The binder, an antibody Fv, covers a surface of bacterial ribosome-binding factor A made up of a loop and the helices beside it. The loop mixes charged side chains with a proline and accessible backbone, while the helices present aromatic, polar and charged groups.

Target sequence: MQGKRLERVNQLIKEEISMLLQRELKDPRLGFVTVTEVDVTTDLKHAKVYVSVLGSEEQWASSFQALQSARGFVSNWLRRHLDLRATPEIAFRPDRSMEHAAHIQSLLAELRGKPDGERAEP

Starting binder: VH: QVQLQQSGPRLVRPSQTLSLTCAISGDSISNNAYLWSWIRQSPSRGLEWLGRTAVGYRPFNDYAVSVKSRITVNPDTSRNQFTLQLNSVTPEDTALYYCARDRGYPYYFAIWGQGTLVTVSS VL: QSALTQPASVSGSPGQSITISCTGTSSDIVDIYHLSWYQQHPDKAPKVLLYEVSKRPSGVSSRFSGSKSGNTASLTISGLQAEDQADYHCSSFISGGDYVFGGGTKLTVL

In silico complex, binder last:
Amino acid sequence: MQGKRLERVNQLIKEEISMLLQRELKDPRLGFVTVTEVDVTTDLKHAKVYVSVLGSEEQWASSFQALQSARGFVSNWLRRHLDLRATPEIAFRPDRSMEHAAHIQSLLAELRGKPDGERAEP
Amino acid sequence: QVQLQQSGPRLVRPSQTLSLTCAISGDSISNNAYLWSWIRQSPSRGLEWLGRTAVGYRPFNDYAVSVKSRITVNPDTSRNQFTLQLNSVTPEDTALYYCARDRGYPYYFAIWGQGTLVTVSS
Amino acid sequence: QSALTQPASVSGSPGQSITISCTGTSSDIVDIYHLSWYQQHPDKAPKVLLYEVSKRPSGVSSRFSGSKSGNTASLTISGLQAEDQADYHCSSFISGGDYVFGGGTKLTVL
């Protein structure tokens, strides 16, 4: 029961922060970002918010500068828009799993196309 | 030292388009840390934010609800400037128009142009 | 109609402290946490004094301070000086991406 409730809280926070970043936080340093996972503590005092960025390392750095500066804004938004007994402190974390998966697919494609001497297959 | 220099006609006839230009020196319109806004001031309505453009990693425009159907803000990266176009003007659009470098979050304007008084009359 | 309400005028004598209020007309529309303050002298563009209620940009005197209570933000000017005579505007970000300004307050230094 508690794990099911916690899972619902994670999903509510994920949806609300995703909307906040897309529609409400007007920070030009923020690139194309996706909230991939939220992990809130059982006492609802802390939440890790995992974020993926589409783009270069500079876009990652720029986007996380915006996210770090906006932690108070995000916490205040959640307090005002979610009916939770306590509002968690937000910590944004990078999620590079999508980048790792794309890199692996690229390496597999190179191996599949690399010839046994010279030629990629027709 | 960042400066915003405004230019454009000071008299516009009713039903025509108000068009102003803001030239940027000491910074780039493509600077990912800022957005670029137009704000106007009149005795009857005080300061009114009109709209903004962002050129950085995730380009976007936002416009005030009150003028959304008539306004366009366009960046010009080759000339390092941005423009205001306000269609179908009436005497109520008579105001002192400012451009400003817009911080986005945490939502303030630190650098303003010199202002352009635009009169809308026959 | 503005979502932020300010008194039309305030006055004070040199050396005194004065406070200018800015009240959101609906907490559902205006998040006072994003409130900024601007000083404007005649024929000049506004100059930012405070952002996020109480934070001062570099170069702004510590005589300017900000606070909030409920849906009202306050700008306090301590040690009032003649050059503080100006118009003062509050501004906030509202849901949907718009900025709004209060109607402004004229400060007279007696």

Binder residues are marked VH or VL, and numbering is sequential along each chain. Every structure and binding effect described here is a computational prediction, not a measurement. Each mutant is built on and compared with the template, the best design so far.

## Mutant 1

For VH Y57F + VL H34F, the predicted verdict is a greatly impaired binder. In the template, VH Tyr57 rests against target Gln59 and Ser62, and VL His34 against target Phe73. Both substitutions keep a ring but remove polar groups, which may matter at either site. The mutant cannot be placed reliably on the target.

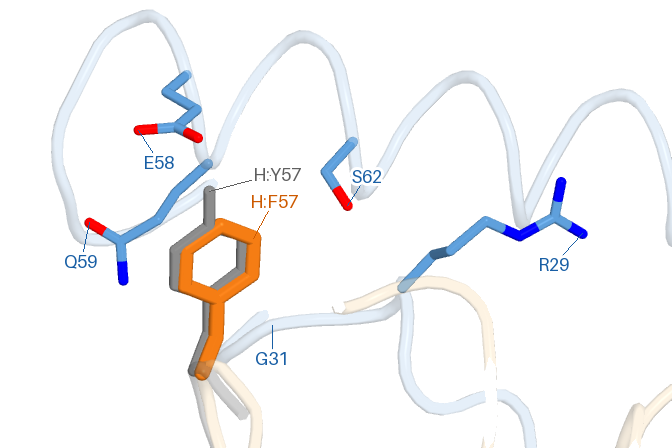
VH Y57F near target Gln59 and Ser62, with the old side chain gray, the new one orange and target residues blue. Each close-up shows one of several predicted models, with close polar atoms joined by dashes; the description keeps to bonds found in a majority of the models.

## Mutant 2

The model suggests that VH N32L + VL S95H leaves affinity far lower than before. VH Asn32 makes a backbone-to-backbone hydrogen bond with target Arg29, whereas VL Ser95 has no steady partner. Leucine retains those backbone groups, so the contacts alone do not explain the loss, and the new binding geometry is uncertain.

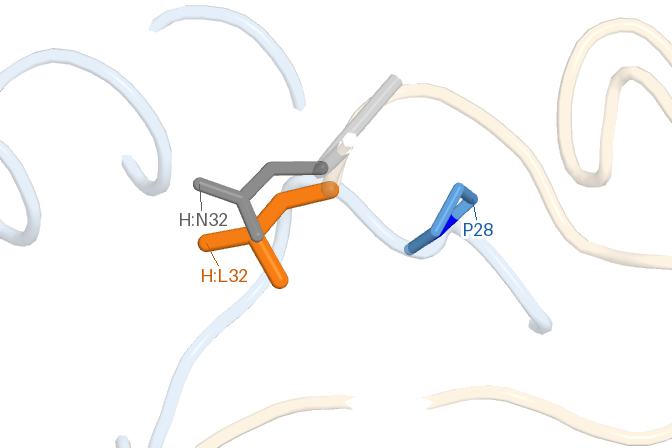
VH N32L, overlaid on the template's pose, near target Pro28.

## Mutant 3

When introduced into the template, VH Y105F + VL D98T improves predicted binding. VH Phe105 keeps the tyrosine's packing against target Leu25, Asp27, Ser69, Ala70 and Phe73, but loses its hydrogen bonds to the Lys26 and Ser69 backbones. VH Tyr107 shifts its hydrogen bond from the backbone of target Glu24 to that of Leu25, and VL Asp31 loses its bond to target Asn76.

This partly nonpolar site may prefer a ring with no hydroxyl to bury, although VL position 98, without lasting contact in either form, could contribute indirectly. The mutant becomes the template.

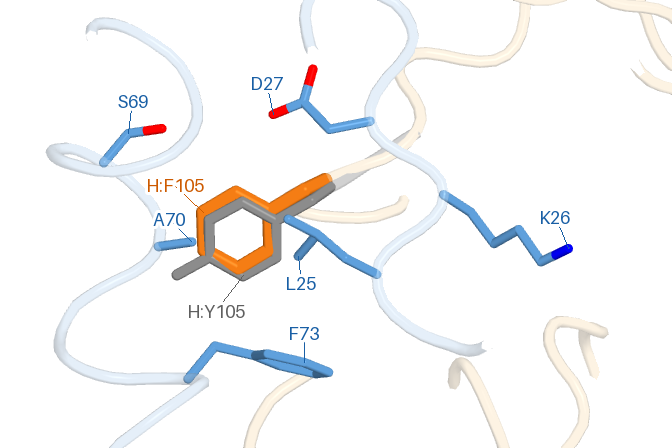
VH Y105F among target Leu25, Asp27, Ser69, Ala70 and Phe73.

## Mutant 4

The computed outcome of VH F105W + VL Y33F is a strongly destabilized complex. No dependable arrangement emerges. Tryptophan may be too bulky for the site VH Phe105 fills, though the change at VL Tyr33, which only grazes target Asn76, may share responsibility.

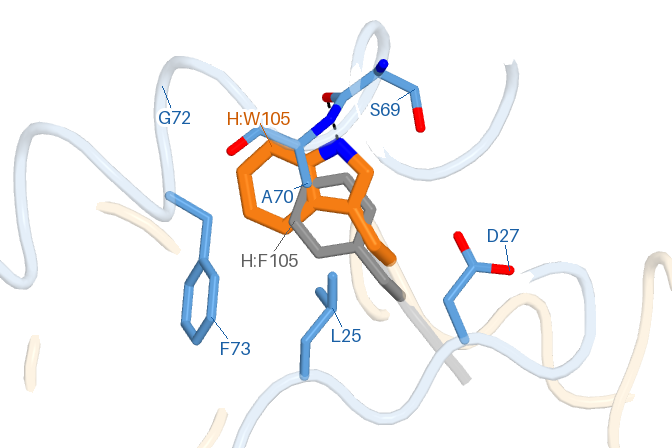
VH F105W among target Leu25, Asp27, Ala70 and Phe73.

## Mutant 5

For the binder carrying VH Y34R + VH Y107F, predicted association is about on par with the template. VH residue 34 only brushes target Pro28 in either form. VH Phe107 gives up the hydrogen bond to target Leu25 and the packing with Leu25 and Phe73, leaning on Lys26 instead.

Meanwhile, VH Ala33 meets target Arg29, and VH Phe105 trades packing against target Asp27 for backbone hydrogen bonds to Asp27 and Arg29. Gains plausibly offset losses, and the template is retained.

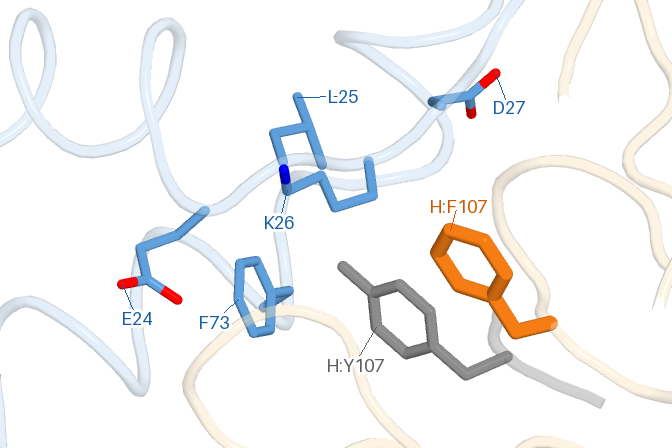
VH Y107F near target Leu25, Lys26 and Phe73.

## Mutant 6

Adding VH Y57D + VL H34L is expected to make binding much weaker. The pair removes the rings lying against target Gln59 and Ser62 and against Phe73, respectively. Aspartate and leucine may be poor replacements for these flat surfaces, but the new contacts cannot be assigned.

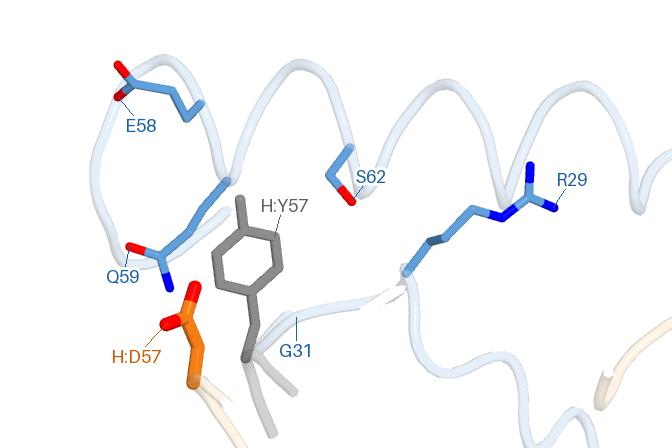
VH Y57D, overlaid on the template's pose, near target Glu58, Gln59 and Ser62.

## Mutant 7

VH Y57W + VL G97Y is predicted to give a severely impaired binder. Its placement is unresolved. Tryptophan may crowd target Gln59 and Ser62, or tyrosine may not fit where VL Gly97 skims target Glu24 and Lys26.

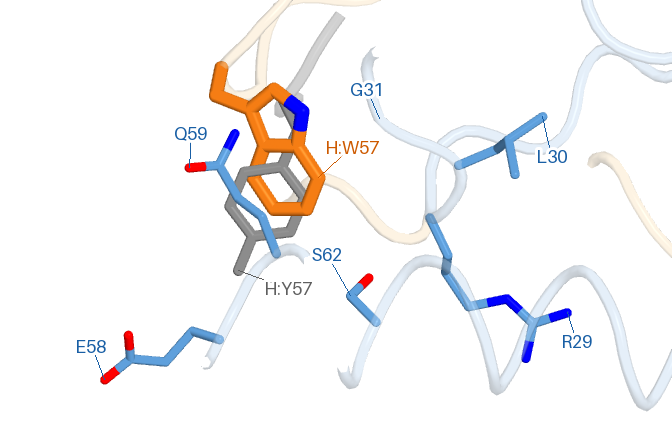
VH Y57W, overlaid on the template's pose, near target Arg29, Gln59 and Ser62.

## Mutant 8

Modelled affinity with VH N32S + VL D31L is far lower than before. Leucine cannot keep the salt bridge from VL Asp31 to target Arg80, and serine might alter the VH loop that bonds to target Arg29. Without a trustworthy structure, either explanation remains open.

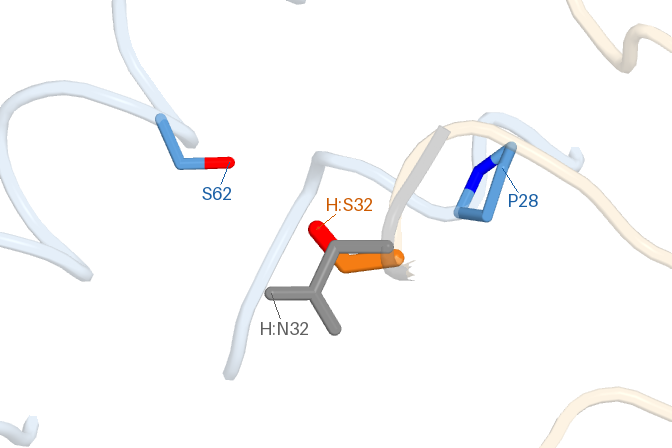
VH N32S, overlaid on the template's pose, near target Pro28 and Ser62.

## Mutant 9

Introducing VH A33L + VL D31N sharply impairs predicted binding. Asparagine preserves the size of VL Asp31 but not the charge that pairs with target Arg80. Leucine adds bulk where VH Ala33 lightly meets target Pro28 and Arg29. Either could be costly, and the model settles on no clear orientation.

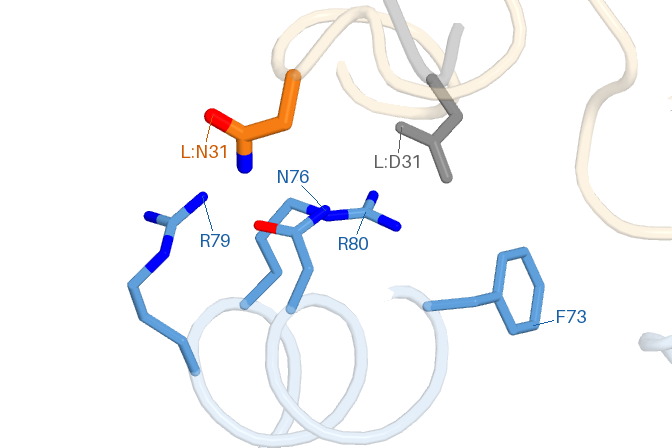
VL D31N, overlaid on the template's pose, near target Asn76 and Arg80.

## Mutant 10

VH L35H + VH R103L is computed to destabilize the complex greatly. VH Leu35 makes a nonpolar contact with target Pro28, which the more polar histidine may serve poorly. Removing VH Arg103 should relieve repulsion from target Arg29, but any such benefit is outweighed. The mutant's own contacts are indeterminate.

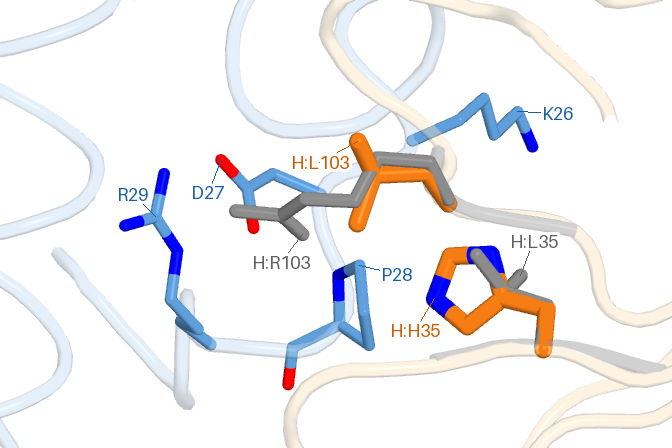
VH L35H + VH R103L, overlaid on the template's pose, near target Asp27, Pro28 and Arg29.

## Mutant 11

With VH R52W + VL I94V, predicted association is favored over the template. VH Trp52 lies against target Lys26 as the arginine does, but offers a broad ring and no like charge, a plausible source of the gain. VL Val94 loses the isoleucine's marginal contact with target Glu24, and its contribution is not isolated.

VH Arg58 gains a hydrogen bond to the target Leu30 backbone, and VH Tyr107 bonds to the backbones of target Glu24 and Lys26 instead of Leu25. Packing lapses between VH Tyr107 and target Phe73, and between VH Phe105 and target Ser69. This mutant is the new template.

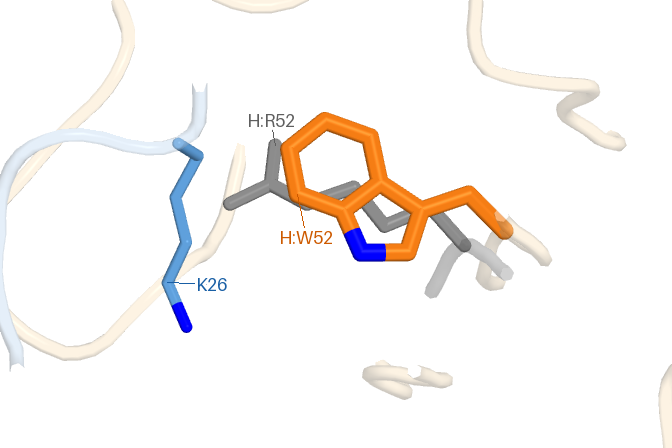
VH R52W beside target Lys26.

## Mutant 12

The predicted outcome of VH R103Y + VL G96K is a much less stable complex. Although near target Arg29, VH Arg103 forms a salt bridge with target Asp27 in this template, which tyrosine cannot do. Lysine may also fit badly where VL Gly96 just reaches target Glu24. No credible binding mode distinguishes these possibilities.

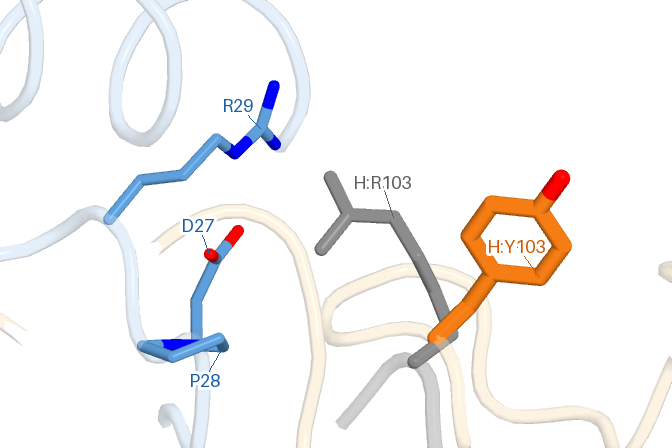
VH R103Y near target Asp27, Pro28 and Arg29.

## Mutant 13

Adding VL I32D + VL Y33N is expected to make binding tighter. Whereas VL Ile32 has no persistent contact, Asp32 sits against target Phe73 and forms a salt bridge with Arg80. VL Asn33 relinquishes the tyrosine's contact with target Phe73, and VL Asp31 gains a backbone hydrogen bond to target Asn76. The new charge pair probably helps, and both substitutions enter the template.

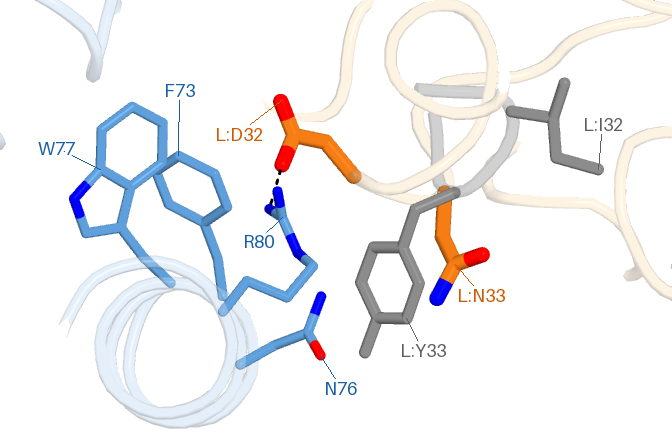
VL I32D + VL Y33N near target Phe73, Asn76 and Arg80, with the old binder overlaid on the new pose.

## Mutant 14

For VH N32R + VL D31F, the computed verdict is a far poorer binder. VH Asn32 bonds to the target Arg29 backbone, while VL Asp31 contacts target Asn76 and Arg80. Adding positive charge near one arginine and removing negative charge near the other may both be unfavorable, though the resulting geometry is uncertain.

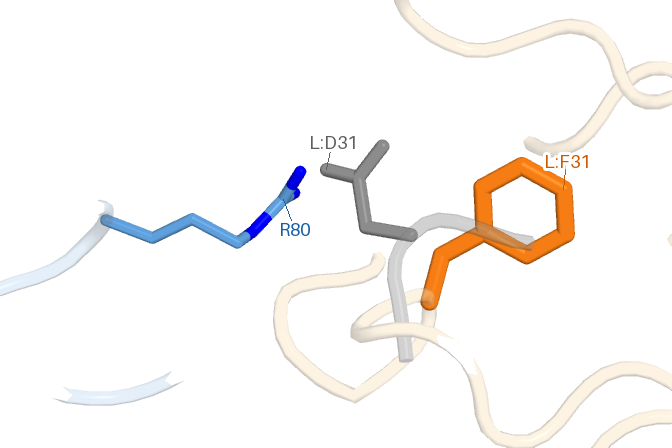
VL D31F beside target Arg80.

## Mutant 15

The model suggests that VH L35A + VH Y107F leaves affinity much lower. Alanine shortens the side chain reaching target Pro28, and phenylalanine lacks the hydroxyl available for bonding to the target Glu24 and Lys26 backbones. No reliable complex is obtained. The tolerance of VH Y107F in mutant 5 points toward VH L35A, but both the template and the accompanying substitution differ there.

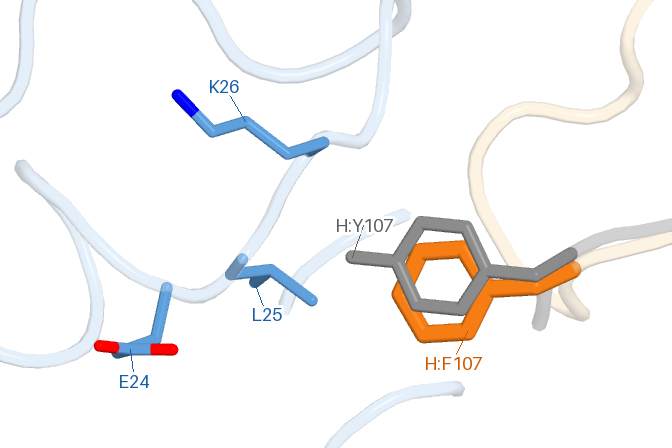
VH Y107F, overlaid on the template's pose, near target Glu24, Leu25 and Lys26.

## Preferences of the target

Mutant 13 is the best design overall, with predicted binding far better than that of the start. It carries VH R52W + Y105F and VL I32D + Y33N + I94V + D98T.

Final binder: VH: QVQLQQSGPRLVRPSQTLSLTCAISGDSISNNAYLWSWIRQSPSRGLEWLGWTAVGYRPFNDYAVSVKSRITVNPDTSRNQFTLQLNSVTPEDTALYYCARDRGFPYYFAIWGQGTLVTVSS VL: QSALTQPASVSGSPGQSITISCTGTSSDIVDDNHLSWYQQHPDKAPKVLLYEVSKRPSGVSSRFSGSKSGNTASLTISGLQAEDQADYHCSSFVSGGTYVFGGGTKLTVL

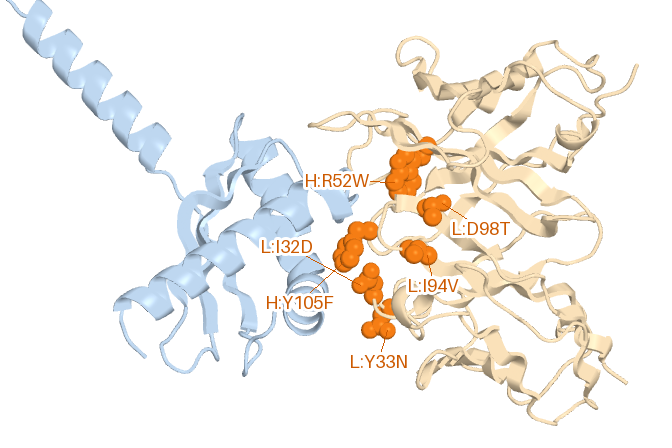
The final complex, with the target pale blue, the binder pale orange and side chains that differ from the start as orange spheres.

Because substitutions come in pairs, preferences at single positions remain inferences. The predictions favor aromatic side chains around target Lys26, supplied by VH Trp52, Phe60 and Tyr107 and VL Phe93, with VH Asp62 as the countercharge. They favor phenylalanine at VH 105, between target Leu25 and Phe73, and aspartates at VL 31 and 32, beside target Arg80. They also support keeping VH Leu35 on target Pro28, VH Asn32 by target Arg29, VH Tyr57 on target Gln59 and Ser62, and VL His34 on target Phe73.

The combinations they disfavor include those that enlarge the rings at VH 57 or 105, neutralize VL Asp31, replace VH Arg103, or put bulky residues in place of VH Ala33, VL Gly96 or VL Gly97.